Target, UPF0262 protein RD1_1069 from Alphaproteobacteria: MSRISHITLDDSGLPPPTPEIEQERKVAMFDLLEDNTFVLPPREGRPVPEGPYHVSLAIRDKRLVFDVNTETAEKAAEFHLSLGPFRQVVKDYFQICESYFDAVKKLPPSQIETIDMARRGIHNEGSRVLQERLEGKADIDIDTARRLFTLICVLHFGG

Starting minibinder: SDSYYKFLIPLELIKIVFFSKNAEEMRKRLKRLEKKAAKNPKLKKYFKLFKKKFERFIDWVAKQ

Here is the predicted structure of the unmutated complex.
């Protein structure tokens, strides 16, 4: 009920994704849709339409836009978040991901594990930033935030 | 060590995702990985933990 049932990335006007970015996008979308929490609190004491929700993510004018509709296309919410708080953690995410993809091809599993732990650390930090920016707008658990943060990253830089 | 075996299966699945062109190739590579994992009880154990979710992922990819 209080979940995302469909997600789209509006990447119009962006370069086509690389194959690696396309696969990151697919994994994040699949993981999100398999299990997530996405709760819209009442706004100004008024009830909001119940989920599940169809969410569209876009970047417009350097802002992250969440367009949230019910499964019958009724508008449930729309959020505009500044990208500024995300800038450094998104940059760090791609830098560590580049190292990770290279390491996966060449290094022993134990060394890949160390790089993967660093990648998860940056990923968790970006997820907490997203939770903080959505406070009062949408309640999401950390796993949901993690998957949405990945989609924001791939939309912003690969898209 | 057990860390080695615990990490190896997720790593091989990540490689399947990134280096396969489509869902059909992913299925073929998954079958090959399953055969290899079956030869080692620890790898077989960890493969079973991920198999069902990864098959759901492949099915989802095929529909997109």
């Amino acid at each position: 009920m209080s979940r995302i049932s469909h997600i789209t990335l509006d990447d119009s006007g962006l370069p086509p994704p690389t194959p690696e970015i396309e696969q990151e996008r697919k994994v994040a979308m699949f993981d999100l849709l398999e299990d997530n929490t996405f709760v819209l609190p009442p706004r100004e004491g008024r009830p909001v339409p119940e989920g599940p929700y169809h969410v569209s993510l876009a970047i417009r004018d350097k802002r992250l836009v969440f367009d949230v509709n019910t499964e019958t296309a009724e508008k449930a919410a729309e959020f505009h978040l500044s990208l500024g708080p995300f800038r450094q953690v998104v940059k760090d995410y791609f830098q560590i991901c580049e190292s990770y993809f290279d390491a996966v091809k060449k290094l022993p599993p134990s060394q890949i594990e160390t790089i993967d732990m660093a990648r998860r650390g940056i990923h968790n930090e970006g997820s907490r930033v997203l939770q903080e920016r959505l406070e009062g707008k949408a309640d999401i658990d950390i796993d949901t935030a993690r998957r949405l943060f990945t989609l924001i990253c791939v939309l912003h830089f690969g898209g | 060590s057990d860390s080695y075996y615990k990490f190896l299966i997720p790593l091989e699945l990540i490689k399947i995702v990134f280096f396969s062109k489509n869902a059909e190739e992913m299925r073929k590579r998954l079958k090959r990985l399953e055969k290899k994992a079956a030869k080692n009880p620890k790898l077989k154990k960890y493969f079973k933990l991920f198999k069902k979710k990864f098959e759901r992922f492949i099915d989802w990819v095929a529909k997109q």

Every structure here is a prediction, and every binding outcome is inferred from those structures rather than measured.

## Candidate 1: F7L

F7L shrinks a helix 1 residue that lies against target E113. Predicted binding is essentially unchanged, so the starting design remains the incumbent. L7 still meets E113, and binder I14 gains contact with target F101. The aromatic ring appears dispensable here.

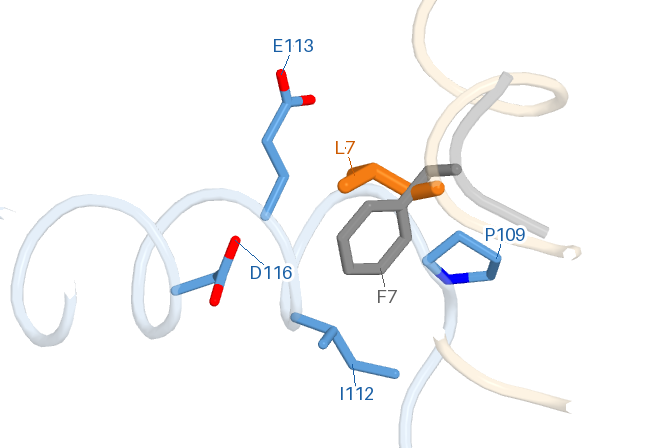
F7L, with the old side chain gray, the new one orange, and target P109, I112, E113 and D116 blue. Here and below, any dashes link polar atoms that lie close in one sampled model; the discussion ignores those that don't recur across predictions.

## Candidate 2: W60M

In helix 3, W60M replaces a tryptophan resting on target K26, M29 and F30. The candidate is a poorer predicted binder and is dropped. It cannot be placed reliably on the target, perhaps because flexible methionine lacks the flat face this patch favors.

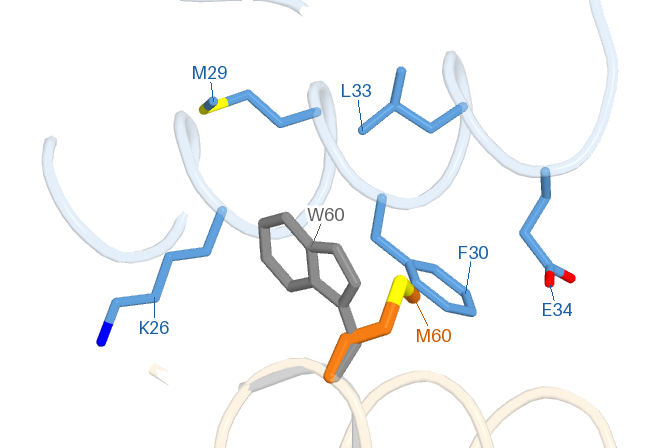
W60M overlaid on the incumbent's pose, near target K26, M29 and F30.

## Candidate 3: W60F

W60F puts a smaller aromatic at the same position, facing target K26, M29 and F30. This gives a better predicted binder, which becomes the incumbent. F60 keeps those partners, and binder V17 gains a backbone hydrogen bond to target Q23. The compact ring may let the binder settle more comfortably.

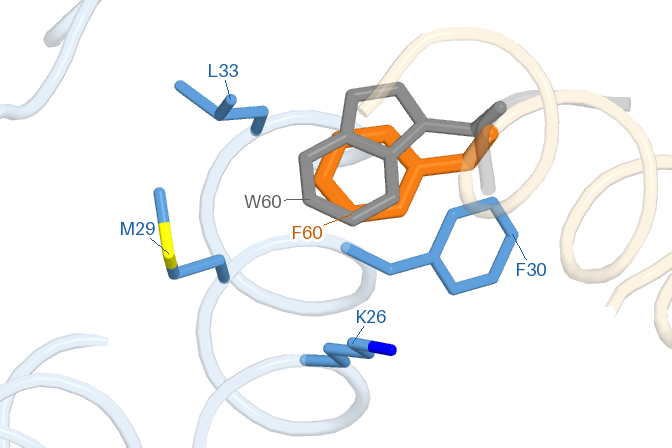
W60F beside target K26, M29, F30 and L33.

## Candidate 4: D2E, K53R

D2E changes a helix 1 residue with no consistent target partner. K53R changes a helix 3 lysine that touches target F30 and forms a salt bridge with D31. The result is a better predicted binder, and both edits carry forward.

E2 stays off the interface and R53 keeps the lysine's partners. Binder Y4 loosens from target P109, and binder F7 from P109 and I112. Arginine's flat, charged end may suit the neighboring ring and carboxylate, but neither edit is tested alone.

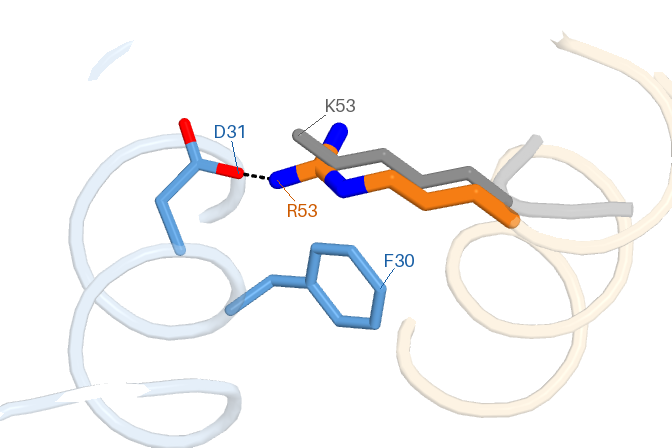
K53R beside target F30 and D31.

## Candidate 5: M26A

M26A trims a helix 2 methionine that only grazes target Q23. The candidate is a far poorer predicted binder, and the incumbent stays. No dependable complex emerges. So faint a contact hardly explains this; the methionine may instead support the binder's own fold.

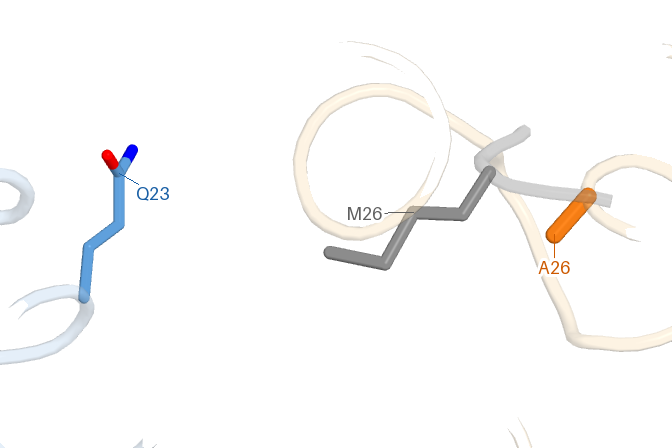
M26A near target Q23.

## Candidate 6: F57L, F60E

F57L and F60E remove helix 3 rings that share target K26 and F30 and reach V27 and M29, respectively. The pair makes a much poorer predicted binder and is discarded. Its placement is uncertain. Losing aromatic surface while putting a charge beside nonpolar residues is a plausible cause.

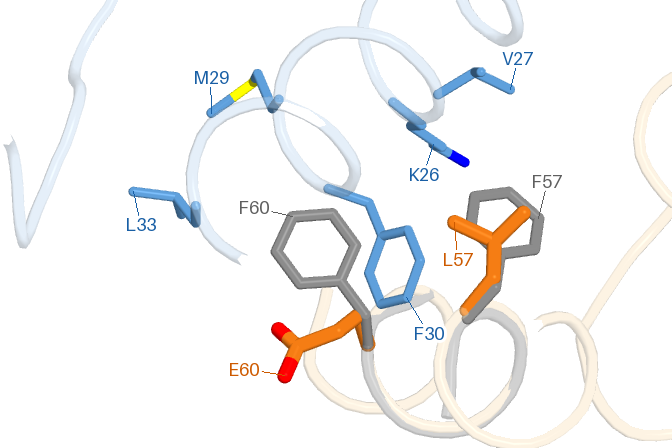
F57L and F60E overlaid on the incumbent's pose, near target K26, V27, M29 and F30.

## Candidate 7: I14V, F60M

I14V shortens a helix 1 residue touching target Y100, while F60M replaces the ring on target K26, M29 and F30. A far poorer predicted binder results, and neither edit is kept. The binding geometry is unresolved. As in candidate 2, methionine probably substitutes badly for the ring, though the smaller valine may also contribute.

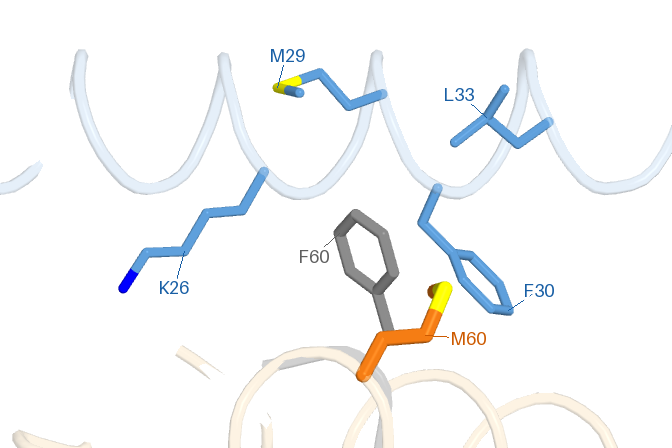
F60M overlaid on the incumbent's pose, near target K26, M29 and F30.

## Candidate 8: R53Y, R56D

R53Y and R56D replace helix 3 arginines that lean on target F30 and form salt bridges with D31 and E34, respectively. This is a much poorer predicted binder, so the incumbent holds. It has no reliable bound position. The likely problem is charge: both cations disappear, and an aspartate is introduced opposite an acidic patch.

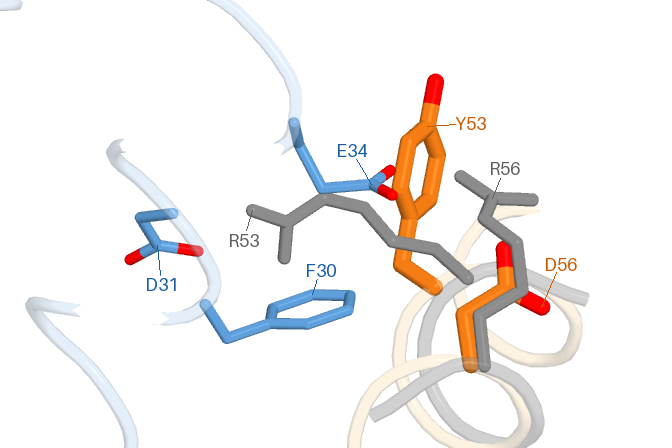
R53Y and R56D overlaid on the incumbent's pose, near target F30, D31 and E34.

## Candidate 9: R53H

R53H changes only the arginine contacting target F30 and D31. The edit yields a far poorer predicted binder and is dropped. The complex cannot be modelled with confidence. Histidine is shorter and mostly neutral, so it probably cannot maintain the salt bridge.

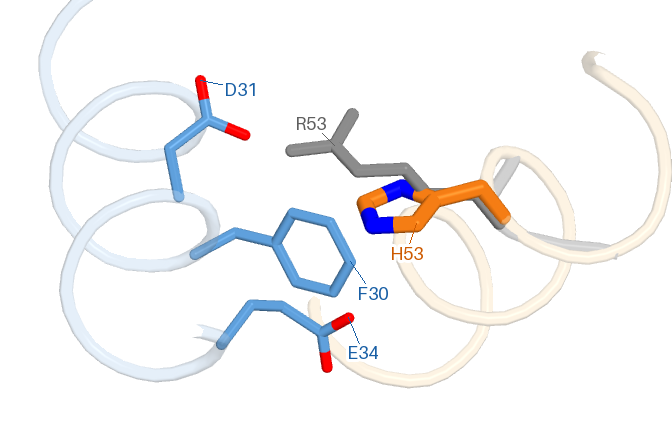
R53H overlaid on the incumbent's pose, near target F30, D31 and E34.

## Candidate 10: V17A, R53K

V17A trims the helix 1 residue with a backbone hydrogen bond to target Q23, and R53K restores lysine against target F30 and D31. The candidate is a poorer predicted binder and is set aside.

A17 only brushes Q23, while K53 keeps both partners. Binder F7 gains target P109, and binder F18 gains target V27. The result fits a preference for arginine, but the lost hydrogen bond could also explain it.

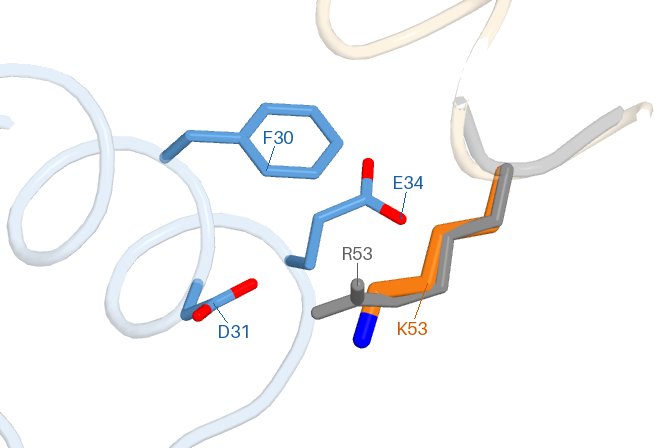
R53K beside target F30, D31 and E34.

## Candidate 11: K15L, F18N

In helix 1, K15L changes a lysine lying on target V104, and F18N replaces a ring touching target E20, Q23, E24 and F101. Together they give a much poorer predicted binder, which is not kept.

L15 retains V104, but N18 reaches only F101. Binder L11 loses target P109, and binder F19 loses target V104. Polar asparagine may be ill suited to F101, although removing the lysine could matter too.

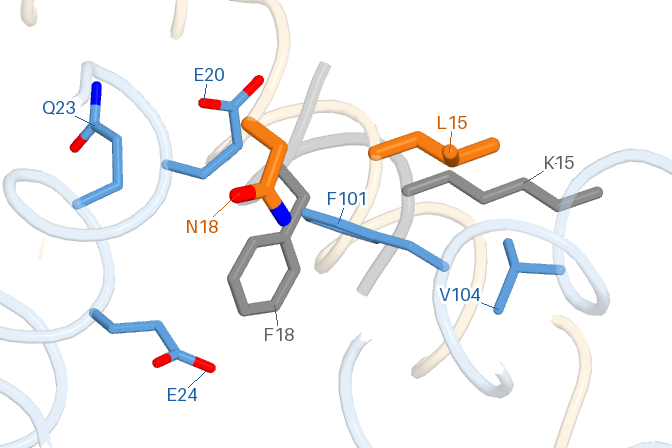
F18N and K15L with target E20, Q23, E24, F101 and V104.

## Candidate 12: F7L, K15F

F7L and K15F alter the helix 1 residues against target E113 and V104, respectively. The incumbent stays, as this is a poorer predicted binder. Both contacts persist, so they offer no explanation. Because F7L is neutral in the starting design, suspicion falls on K15F, perhaps through its lost charge.

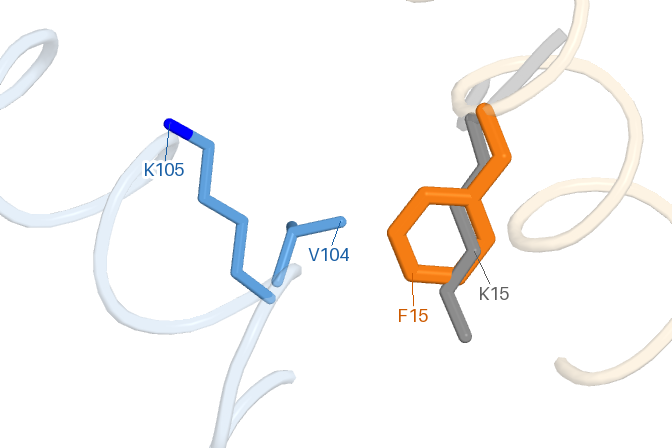
K15F beside target V104 and K105.

## Candidate 13: L11M, R56Q

L11M changes a helix 1 leucine touching target P109 and I112. R56Q replaces the arginine on target F30 and E34. The candidate is a far poorer predicted binder and is discarded. Where it sits is unclear. Glutamine cannot form the E34 salt bridge, a likely cost that cannot be separated from the effect of L11M.

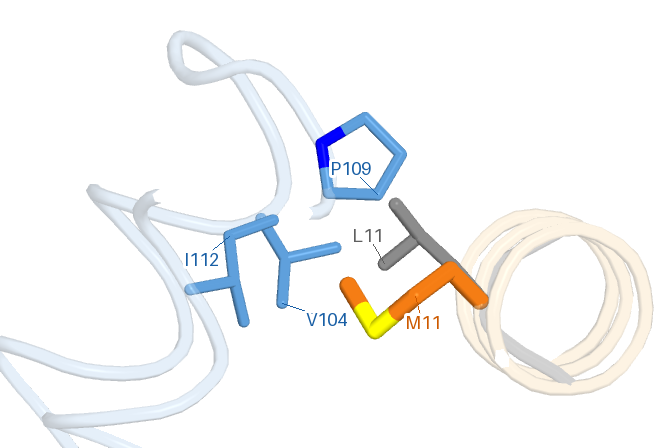
L11M overlaid on the incumbent's pose, near target V104, P109 and I112.

## Candidate 14: F7Y, R53E

F7Y adds a hydroxyl to the ring on target E113, and R53E reverses the charge beside target F30 and D31. Neither carries forward, since the pair makes a much poorer predicted binder. No trustworthy arrangement is found. Repulsion from D31 is a likely reason, with the tyrosine's role unknown.

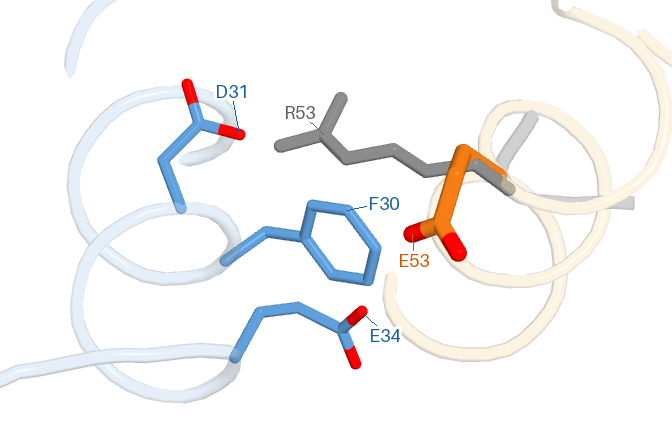
R53E overlaid on the incumbent's pose, near target F30, D31 and E34.

## Candidate 15: F7N, R56W

F7N swaps the ring on target E113 for an amide, while R56W replaces the arginine contacting target F30 and E34. This far poorer predicted binder leaves the incumbent in place. Its docking is uncertain. The missing salt bridge, tryptophan's bulk or reduced nonpolar surface at position 7 could each contribute.

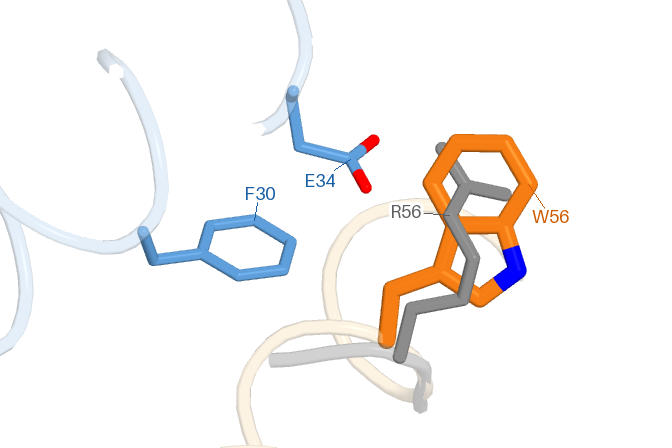
R56W overlaid on the incumbent's pose, near target F30 and E34.

## Candidate 16: F18M

F18M replaces the ring touching target E20, Q23, E24 and F101. Predicted binding is about level with the incumbent, which is retained. M18 contacts target F101 and V104, and binder Y4 regains target P109. Nonpolar contact near F101 seems to matter more than reaching the ring's polar neighbors.

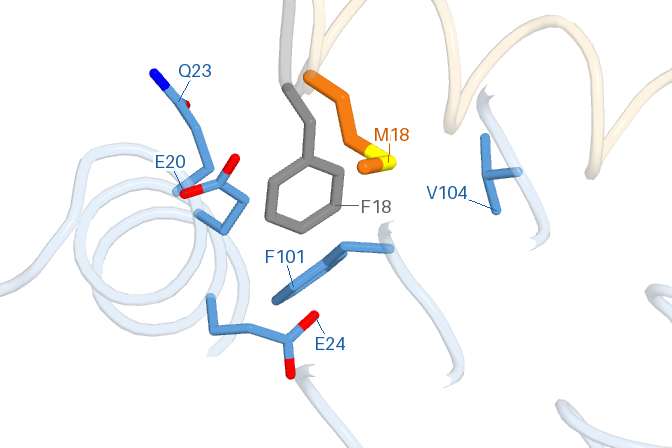
F18M with target E20, Q23, E24, F101 and V104.

## Candidate 17: R53H, R56K

R53H and R56K change the arginines that rest on target F30 and pair with D31 and E34. The outcome is a much poorer predicted binder, and both edits are dropped. The model offers no firm placement. R53H alone causes a large decline, so this says little about lysine at position 56.

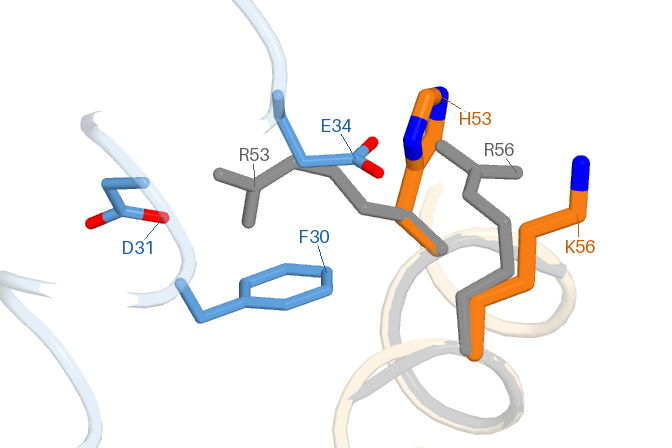
R53H and R56K overlaid on the incumbent's pose, near target F30, D31 and E34.

## Candidate 18: Y4R, I14W

In helix 1, Y4R changes a tyrosine that skims target P109, and I14W enlarges the residue against target Y100. The candidate is a far better predicted binder and becomes the incumbent.

R4 only brushes target S110, whereas W14 spans target Y100, F101 and V104. Binder F7 gains target I112 and D116, while binder L11 loses target P109. The broad indole probably covers the hydrophobic patch more fully than isoleucine, though neither edit is isolated.

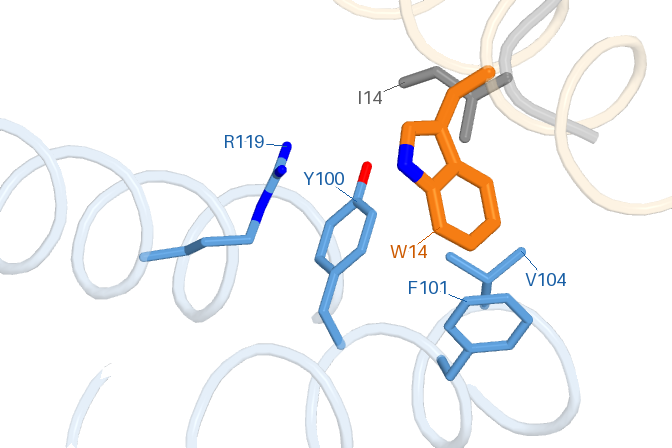
I14W with target Y100, F101, V104 and R119.

## What the predictions favor

Candidate 18 is the best design overall. It carries D2E, Y4R, I14W, K53R and W60F, and is a far better predicted binder than the start, with a confidently modelled interface.

Final sequence: SESRYKFLIPLELWKIVFFSKNAEEMRKRLKRLEKKAAKNPKLKKYFKLFKKRFERFIDFVAKQ

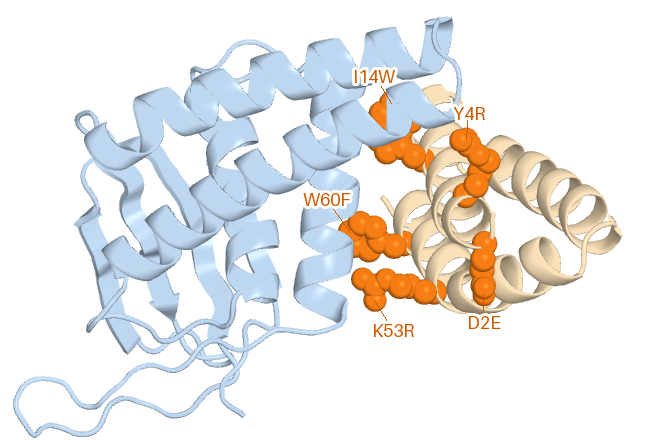
The final complex, with the target pale blue, the binder pale orange and side chains that differ from the start as orange spheres.

On binder helix 1, the predictions favor broad nonpolar coverage of target Y100, F101 and V104: tryptophan at 14, phenylalanine or methionine at 18, and F19 alongside. Binder F7, L8 and L11 extend this face toward target P109, I112 and E113, and leucine appears tolerable at 7. Binder K15 and V17 seem worth keeping, although they are only changed alongside other edits.

On helix 3, the predictions favor phenylalanines at 57 and 60 against target K26 and F30. They also favor long, positive side chains at 53 and 56. In the final model, both arginines form salt bridges with target E34, and R53 also pairs with target D31.

The clearest things to avoid are histidine at binder position 53, methionine at 60 and alanine at 26, despite that residue's faint target contact. Paired edits also argue against neutral or acidic replacements for either arginine, a charge at 60 and a small polar residue at 18.